Biochemist: The target is a DUF4262 domain-containing protein: MEKIKAGIEHYGWYVIQVLEDDNNPPFGYSIGLFETFGHPEVLIVGLKLELIHSLINIIGEQIRNGETFQESHFYSDILTNYQCYFTSVNPESYNDYVYQAINYYNESNFPLLQYIYPTVKGIYPWEAEWPEEIAYLQPILGKSPYA
The starting antibody Fv is: VH: EVQLVQSGPELKKPGASVKVSCKASGYTFTDDSINWVRQAPGQGLEWMGWIIIRGNISTYADDFKGRFVFSLDTSVSTAYLQISSLKAEDTAVYYCERDYYYDNWGQGTLVTVSS VL: DIQVTQSPSSLSASVGDRVTITCITSTDDTLYSNWYQQKPGKVPKLLISGTTKLQPGVPSRFSGSGSGTDFTLTISSLQPEDVATYYCLQQYGESYTFGQGTKVEIK

Co-folded model of the target and the binder:
């Protein structure tokens, strides 16, 4: 907790990384984007932990520079030449993922977005072509897009 | 099967530049990262940094910020390490390595910097 | 970057002995440790990933443990083919740091 508080005070946010185990993919999330900028926290599931850390920092720097990422929107070029989608995380999923953020804010009453990434071929988890063998890596914790 | 094949040994003078290549085969190159590891003669392993191929993101260890640059050519599944303003202390074997889930190392590239 | 202290720097033990190698980091931010074996003239070989996950083909006498600042590789019964230098690789955020290595020899 002291590290998290100090990191937020010094840099504006802190990144939590959670190592995979036999039953769960790796994941990571921010703490402090809401306190510092009024922006939702960001959760990423199923990527390499080091990439998750880099992505949250990239997103955080864009937020520091005035960007706002909204639920139910696609965005390009957060990673150059790649798309992503943000969805609001359902409240029932908070305790499964963002325990240290709940502890920091003393409740689950902070906004949280899931960064949803496609395969290198541009296939998203809600698409029929999403590879079955990696389906467990990126559960969708909010609403999927259907325009 | 996965292979990382590095370019051959280099003999350079101080002040020159060198570019080491690491060609990947046997897996989808854009799904992983490439780590670069240095081993000076008779010395231990040093992690220099890594490049995340998806999105072309590089991270460098503190001692390797500046003269050391990672890059990619995804059209030929190849990662590169460029070292500028070579110094005698840059003499070492340079390895590329896939990410930590896999035991896939390049064979190493000896770079010798000598007047 | 973090500092990693690997100990011992060398050891000599008999066949069948239990061998323990320890890496201590300067911070408790290390999420996991990887362990590598390197024989002279060879590329390093990954033994343990994610602190405890034994790699395919690695004998079960190798095990890893630890958290926080202290991480350990154990060889439960040293064999002649285990003569090598061993390195931890400590994770920290987006970065890694190798320990300086432990040279293991047979008496």
């Amino acid at each position: 907790m002291e590290k998290i508080k100090a990191g937020i005070e010094h840099y504006g946010w802190y990144v939590i990384q959670v190592l995979e185990d036999d039953n769960n993919p790796p994941f990571g999330y921010s703490i402090g984007l809401f306190e510092t900028f009024g922006h939702p926290e960001v959760l990423i599931v199923g990527l390499k932990l080091e990439l998750i850390h880099s992505l949250i920092n990239i997103i955080g720097e864009q937020i520091r520079n005035g960007e706002t990422f909204q639920e139910s929107h696609f965005y390009s070029d957060i990673l150059t030449n790649y798309q992503c989608y943000f969805t609001s995380v359902n409240p029932e999923s908070y305790n499964d993922y963002v325990y240290q953020a709940i502890n920091y804010y003393n409740e689950s009453n902070f906004p949280l977005l899931q960064y949803i990434y496609p395969t290198v071929k541009g296939i998203y988890p809600w698409e029929a072509e999403w590879p079955e063998e990696i389906a467990y890596l990126q559960p969708i914790l909010g609403k999927s897009p259907y325009a | 099967e996965v292979q990382l094949v590095q370019s051959g040994p280099e003999l350079k003078k101080p002040g020159a530049s060198v570019k080491v290549s690491c060609k990947a085969s046997g897996y989808t190159f854009t799904d992983d990262s490439i780590n670069w590891v240095r081993q000076a003669p008779g010395q231990g392993l040093e992690w220099m940094g890594w490049i995340i191929i998806r999105g072309n993101i590089s991270t460098y260890a503190d001692d390797f910020k500046g003269r050391f640059v990672f890059s990619l050519d995804t059209s030929v599944s190849t990662a590169y390490l460029q070292i500028s303003s070579l110094k005698a202390e840059d003499t070492a074997v340079y390895y590329c390595e896939r990410d930590y889930y896999y035991d896939n190392w390049g064979q190493g590239t000896l770079v010798t910097v000598s007047s | 970057d973090i500092q990693v202290t690997q100990s011992p720097s060398s050891l000599s033990a008999s066949v069948g002995d239990r061998v323990t190698i320890t890496c201590i980091t300067s911070t408790d931010d290390t999420l996991y440790s990887n362990w590598y074996q390197q024989k002279p003239g060879k590329v390093p070989k990954l033994l343990i990933s994610g602190t405890t996950k034994l790699q395919p083909g690695v004998p079960s006498r190798f095990s890893g443990s630890g958290s926080g600042t202290d991480f350990t590789l154990t060889i439960s019964s040293l064999q002649p083919e285990d003569v090598a230098t061993y390195y931890c690789l400590q994770q920290y955020g987006e970065s890694y740091t190798f320990g300086q290595g432990t040279k293991v020899e047979i008496k």
Where do they meet?

Structural biologist: Every structure and binding outcome here is computed rather than measured. Numbering is sequential along each chain; binder residues carry HC or LC (heavy or light chain), and unprefixed residues are the target's. The binder covers a helix bearing Glu50, Leu51, His53 and Ser54. Beside it, HC meets Lys48, Leu79 and Tyr82, while LC reaches Lys3, Gln17 and Leu19.

Biochemist: Does LC p.Leu31Val + p.Glu94Asp make the binder stickier?

Structural biologist: Yes, it is predicted to be stickier, and becomes the template. LC Val31 keeps Gln17 but releases Leu19. LC Glu94 hydrogen-bonds to His53, Ser54 and Asn57, whereas the shorter aspartate only grazes the helix. These lost contacts don't explain the gain.

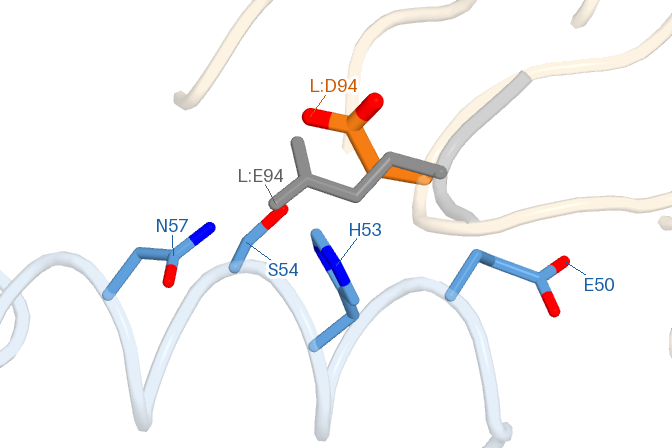
LC p.Glu94Asp beside Glu50, His53, Ser54 and Asn57, with the old side chain gray, the new orange and target residues blue. Here and below, any dashes link polar atoms that lie close in one sampled model; the text goes by what most predictions agree on, which may be fewer bonds.

Biochemist: Does HC p.Phe29Tyr + p.Ile53Asp impair binding?

Structural biologist: No, predicted binding improves, so both substitutions carry forward. Neither position has a steady contact before or after, though HC Asp53 brushes Tyr82. The benefit may be indirect: HC Ser33 gains a hydrogen bond to Lys48 and HC Trp50 settles against Leu51, although HC Asp32 loses its salt bridge.

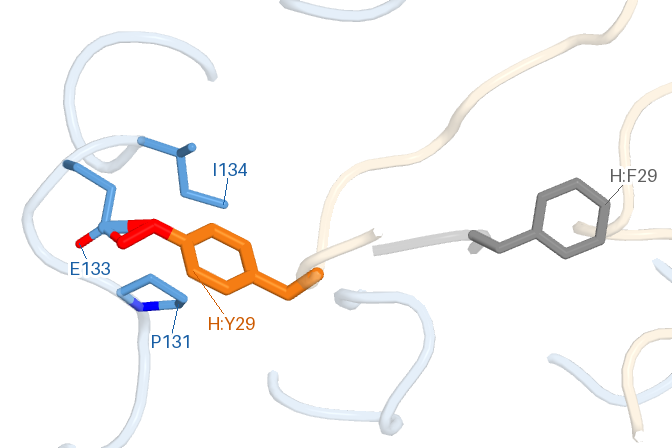
HC p.Phe29Tyr with Pro131, Glu133 and Ile134, the old binder overlaid on the new pose.

Biochemist: Can I order HC p.Asn56Ile + p.Asp103Tyr + LC p.Gln91Leu without losing binding?

Structural biologist: Binding is predicted to hold steady, and the template stays. Neither HC position engages the target, and LC Leu91, like the glutamine, only skims Leu49 and Glu50. The added hydrophobic groups seem to find little to bury.

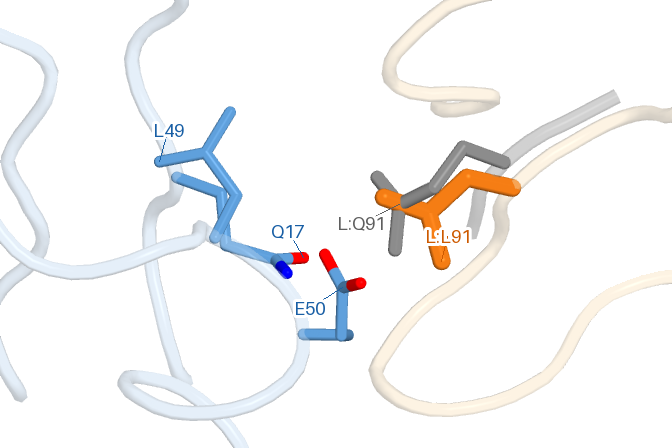
LC p.Gln91Leu with Gln17, Leu49 and Glu50.

Biochemist: Does HC p.Ile57Val + p.Asp99Asn + p.Tyr100Phe raise, lower or preserve binding?

Structural biologist: It preserves modelled binding, so the template is unchanged. HC Val57 loosens the contact with Ile58, HC Asn99 eases away from Lys48, and neither ring at HC 100 makes steady contact. The charge at HC 99 appears dispensable.

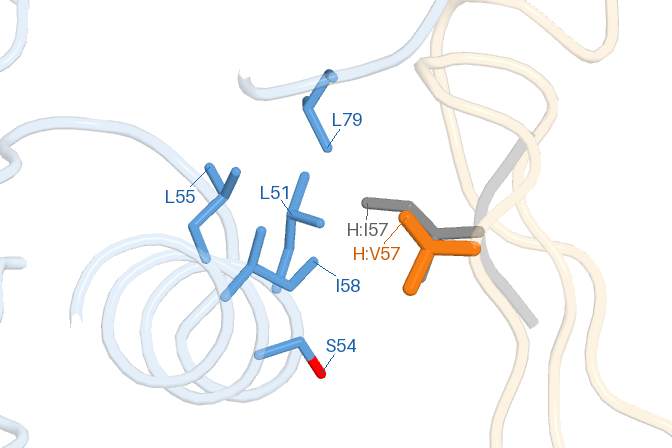
HC p.Ile57Val with Ser54, Leu55, Ile58 and Leu79.

Biochemist: Where does LC p.Asp29Gln + p.Val31Asn stand against the template?

Structural biologist: Behind it in the predictions, so it is dropped. LC Gln29 trades the Lys3 salt bridge for a hydrogen bond to Tyr14. LC Asn31 still touches Gln17 and Leu49, adding a hydrogen bond to Gln17. Losing the charge pair, or putting a polar group against leucine, may outweigh those bonds.

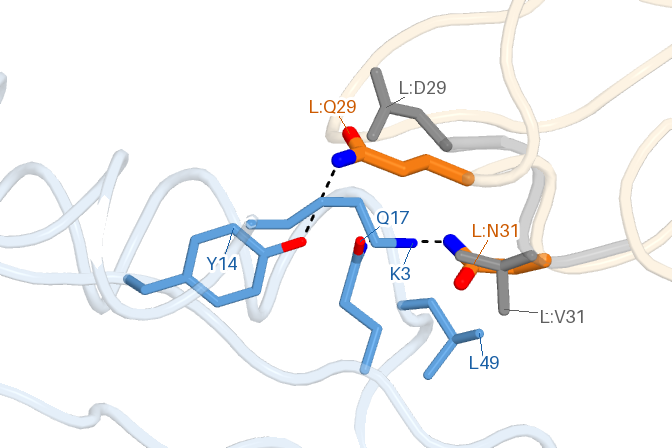
LC p.Asp29Gln + p.Val31Asn with Lys3, Tyr14, Gln17 and Leu49.

Biochemist: Is LC p.Tyr32Phe + p.Tyr96Ile stickier?

Structural biologist: No, it is predicted to be less sticky, and is set aside. LC Phe32 keeps the tyrosine's contacts with Leu19 and Leu49. LC Ile96, however, loses both the hydrogen bond and the packing with Glu50. That is the likelier cost, though the substitutions aren't separated.

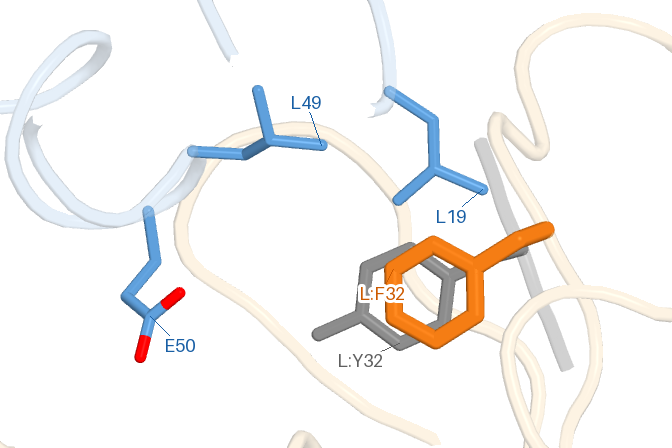
LC p.Tyr32Phe with Leu19, Leu49 and Glu50.

Biochemist: Is binding impaired by HC p.Tyr100Lys + LC p.Gly93Thr?

Structural biologist: No, computed binding is left intact, and the template stands. HC 100 remains without a steady partner. LC Thr93 keeps glycine's hydrogen bond to Gln17, which needs only backbone, and adds a His53 contact without evident benefit.

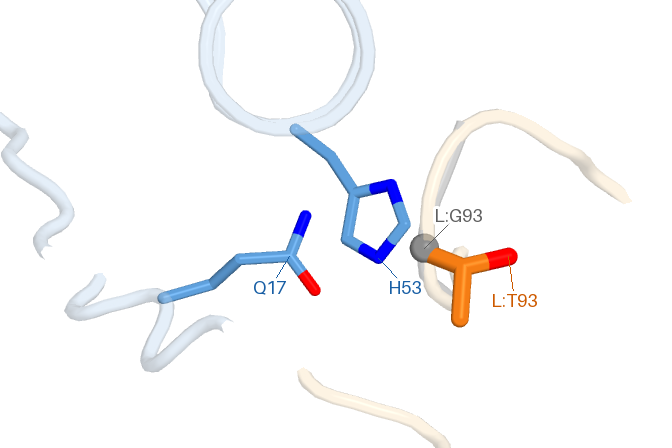
LC p.Gly93Thr with Gln17 and His53.

Biochemist: Could I order HC p.Arg54Met + LC p.Gly50Met without worrying about binding?

Structural biologist: Binding is expected to hold, though nothing carries forward. HC Met54 loses arginine's hydrogen bond to the Pro118 backbone but still lies against Leu79 and Tyr82, suggesting a long aliphatic chain suffices. LC Met50 rests on Leu19, which glycine scarcely reaches, and might offset a loss.

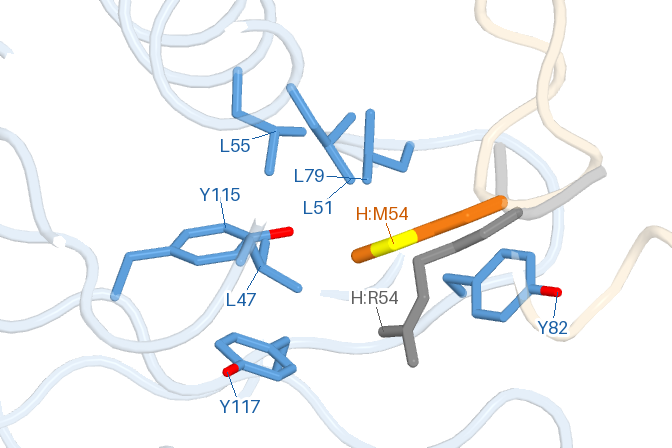
HC p.Arg54Met with Leu79, Tyr82 and Tyr117.

Biochemist: Indicate whether HC p.Asp53Val + LC p.Asp94Trp raises, lowers or preserves binding.

Structural biologist: It lowers predicted binding sharply and is discarded. HC Val53 loses the faint Tyr82 contact. LC Asp94 lies against Glu50 in this template, whereas tryptophan leans on His53, and HC Trp50 leaves Leu51. The bulky indole may shift the binder along the helix.

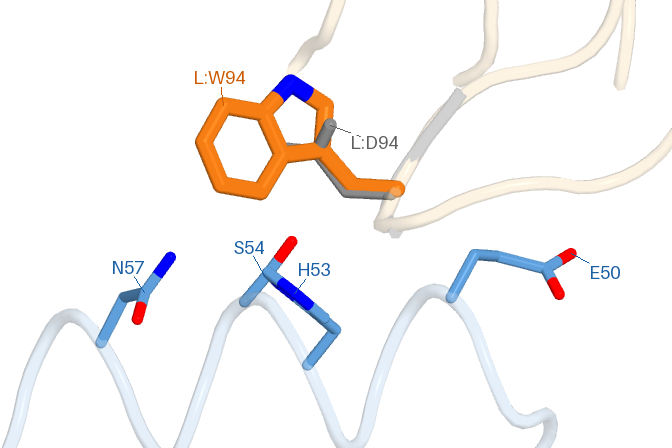
LC p.Asp94Trp with Glu50, His53, Ser54 and Asn57.

Biochemist: How does HC p.Ser33Phe + p.Asp99Gly compare with the template?

Structural biologist: Level with it in the predictions, so the template remains. HC Phe33 exchanges serine's Lys48 hydrogen bond for packing across Lys48, Glu50 and Leu51. HC Gly99 gives up its Lys48 contact, while HC Asp32 regains that salt bridge. Gains and losses plausibly cancel.

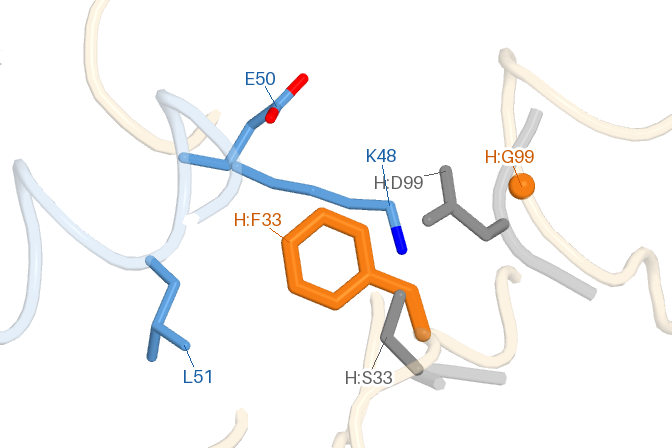
HC p.Ser33Phe + p.Asp99Gly with Lys48, Glu50 and Leu51.

Biochemist: Does HC p.Thr30Ile + p.Asp31Ala + LC p.Thr52Ser make it stickier?

Structural biologist: Yes, stickier by prediction, and this is the new template. HC Ile30 reaches Tyr117, where threonine has no steady contact. HC Asp31 only brushes Val120; alanine also skims Leu47, Leu51 and Tyr82. HC Tyr29 gains a backbone-to-backbone hydrogen bond with Val120, and HC Asp32 pairs with Lys48. A less polar loop probably suits this hydrophobic patch. LC 52 stays out of contact, but no substitution is isolated.

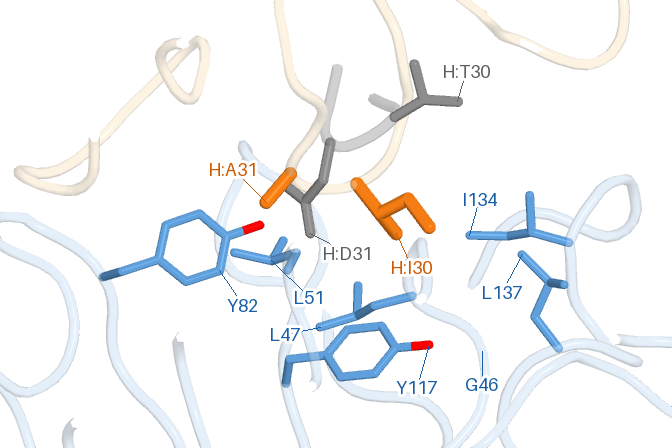
HC p.Thr30Ile + p.Asp31Ala with Leu47, Leu51, Tyr82 and Tyr117, the old binder overlaid on the new pose.

Biochemist: Does LC p.Tyr32Val + p.Asp94Asn impair binding?

Structural biologist: Yes, modelled binding is impaired, so the template stays. LC Val32 retains Leu19 but loses Leu49. LC Asn94 engages Glu50 and His53 more than aspartate does and hydrogen-bonds to Ser54, apparently without making up for the missing ring.

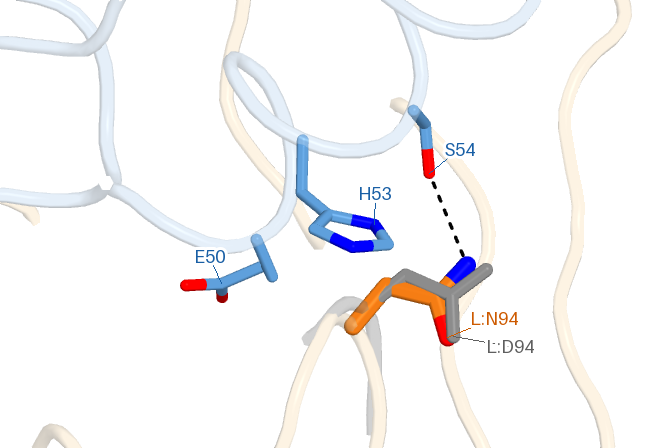
LC p.Asp94Asn with Glu50, His53 and Ser54.

Biochemist: Is HC p.Ile57Val + LC p.Gly93Pro safe to order?

Structural biologist: No, binding is predicted to drop steeply; it isn't kept. HC Ile57 now nestles against Leu55, Ile58 and Leu79, while valine only grazes Ile58. LC Pro93 keeps the Gln17 hydrogen bond and touches His53. Valine is tolerated in the earlier variant, so proline's rigidity is suspect, but this template may depend more on isoleucine.

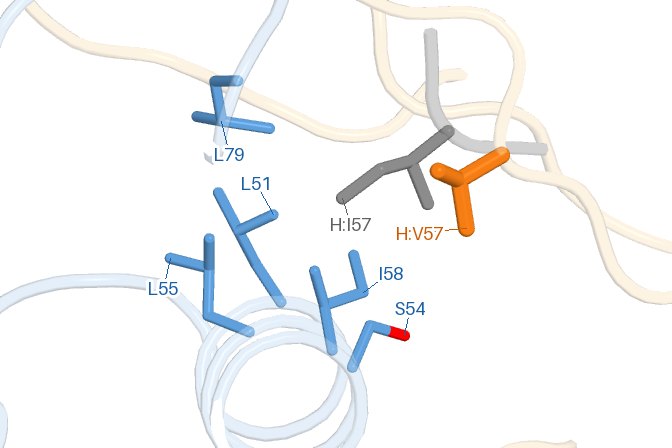
HC p.Ile57Val with Leu55, Ile58 and Leu79.

Biochemist: Does HC p.Gly55Ser + LC p.Asp94Tyr raise, lower or preserve binding?

Structural biologist: It greatly lowers predicted binding and is dropped. In the template, HC Gly55 lightly touches Thr80 and LC Asp94 skims the helix. The variant cannot be placed reliably, so its contacts are unknown. Another large ring at LC 94 may fit poorly, or the HC loop may need glycine's flexibility.

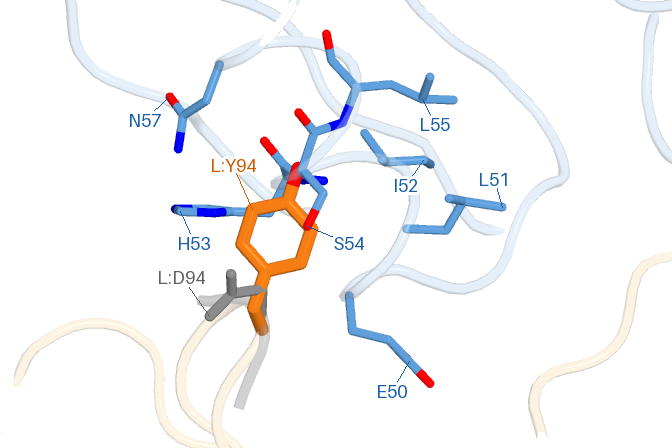
LC p.Asp94Tyr with Glu50, His53, Ser54 and Asn57, the variant overlaid on the earlier design's pose.

Biochemist: Where does HC p.Ile52Tyr + LC p.Tyr32Trp + p.Tyr96Lys stand?

Structural biologist: Behind the template, by prediction. HC Tyr52 keeps Leu51 but loses Leu79, and LC Trp32 keeps Leu19 but loses Leu49. LC Lys96 replaces tyrosine's hydrogen bond and packing at Glu50 with a salt bridge, yet sits near the like-charged Lys48. Any of these could contribute.

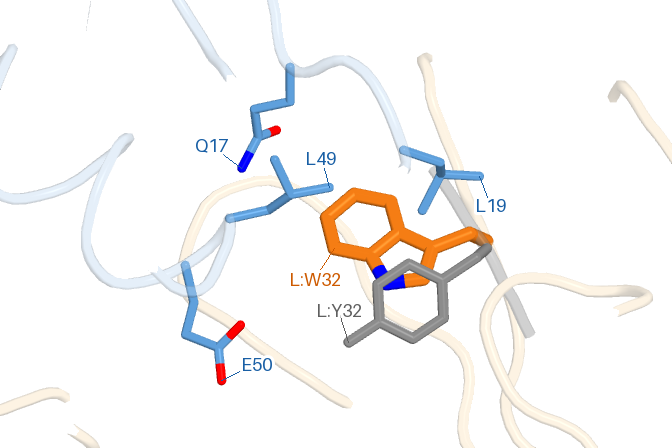
LC p.Tyr32Trp with Gln17, Leu19, Leu49 and Glu50.

Biochemist: Which design is best overall?

Structural biologist: The standing template, carrying HC p.Phe29Tyr + p.Thr30Ile + p.Asp31Ala + p.Ile53Asp + LC p.Leu31Val + p.Thr52Ser + p.Glu94Asp. Its predicted binding is far better than the start's, with a confidently modelled interface.
Its sequence is: VH: EVQLVQSGPELKKPGASVKVSCKASGYTYIADSINWVRQAPGQGLEWMGWIIDRGNISTYADDFKGRFVFSLDTSVSTAYLQISSLKAEDTAVYYCERDYYYDNWGQGTLVTVSS VL: DIQVTQSPSSLSASVGDRVTITCITSTDDTVYSNWYQQKPGKVPKLLISGTSKLQPGVPSRFSGSGSGTDFTLTISSLQPEDVATYYCLQQYGDSYTFGQGTKVEIK

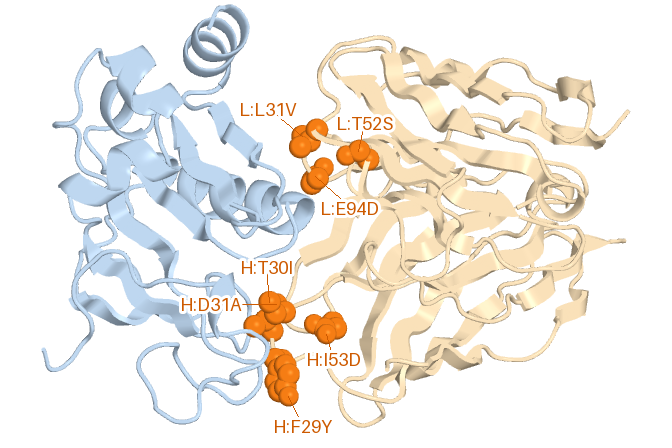
The whole final complex, target pale blue and binder pale orange, with side chains that differ from the start as orange spheres.

Biochemist: What does this target want from a binder?

Structural biologist: The predictions favor hydrophobic coverage with well-placed polar partners, though grouped substitutions leave individual credit uncertain. HC Trp50, Ile52 and Ile57 cover Leu51, Leu55, Ile58 and Leu79, and a long side chain at HC 54 meets Tyr82. Nonpolar HC Ile30 and Ala31 suit the patch around Tyr117, while HC Tyr29 now lies against Pro131, Glu133 and Ile134. LC 32 seems to need a tyrosine-sized ring spanning Leu19 and Leu49.

Among polar contacts, they favor LC Tyr96 at Glu50, LC Asp28 and Asp29 at Lys3, HC Asp32 at Lys48, and the LC 93 backbone at Gln17. HC 99 and 100 are permissive. They argue against large aromatics at LC 94, proline at LC 93, shortening HC Ile57 once it is well packed, and trading salt bridges or packing for extra hydrogen bonds.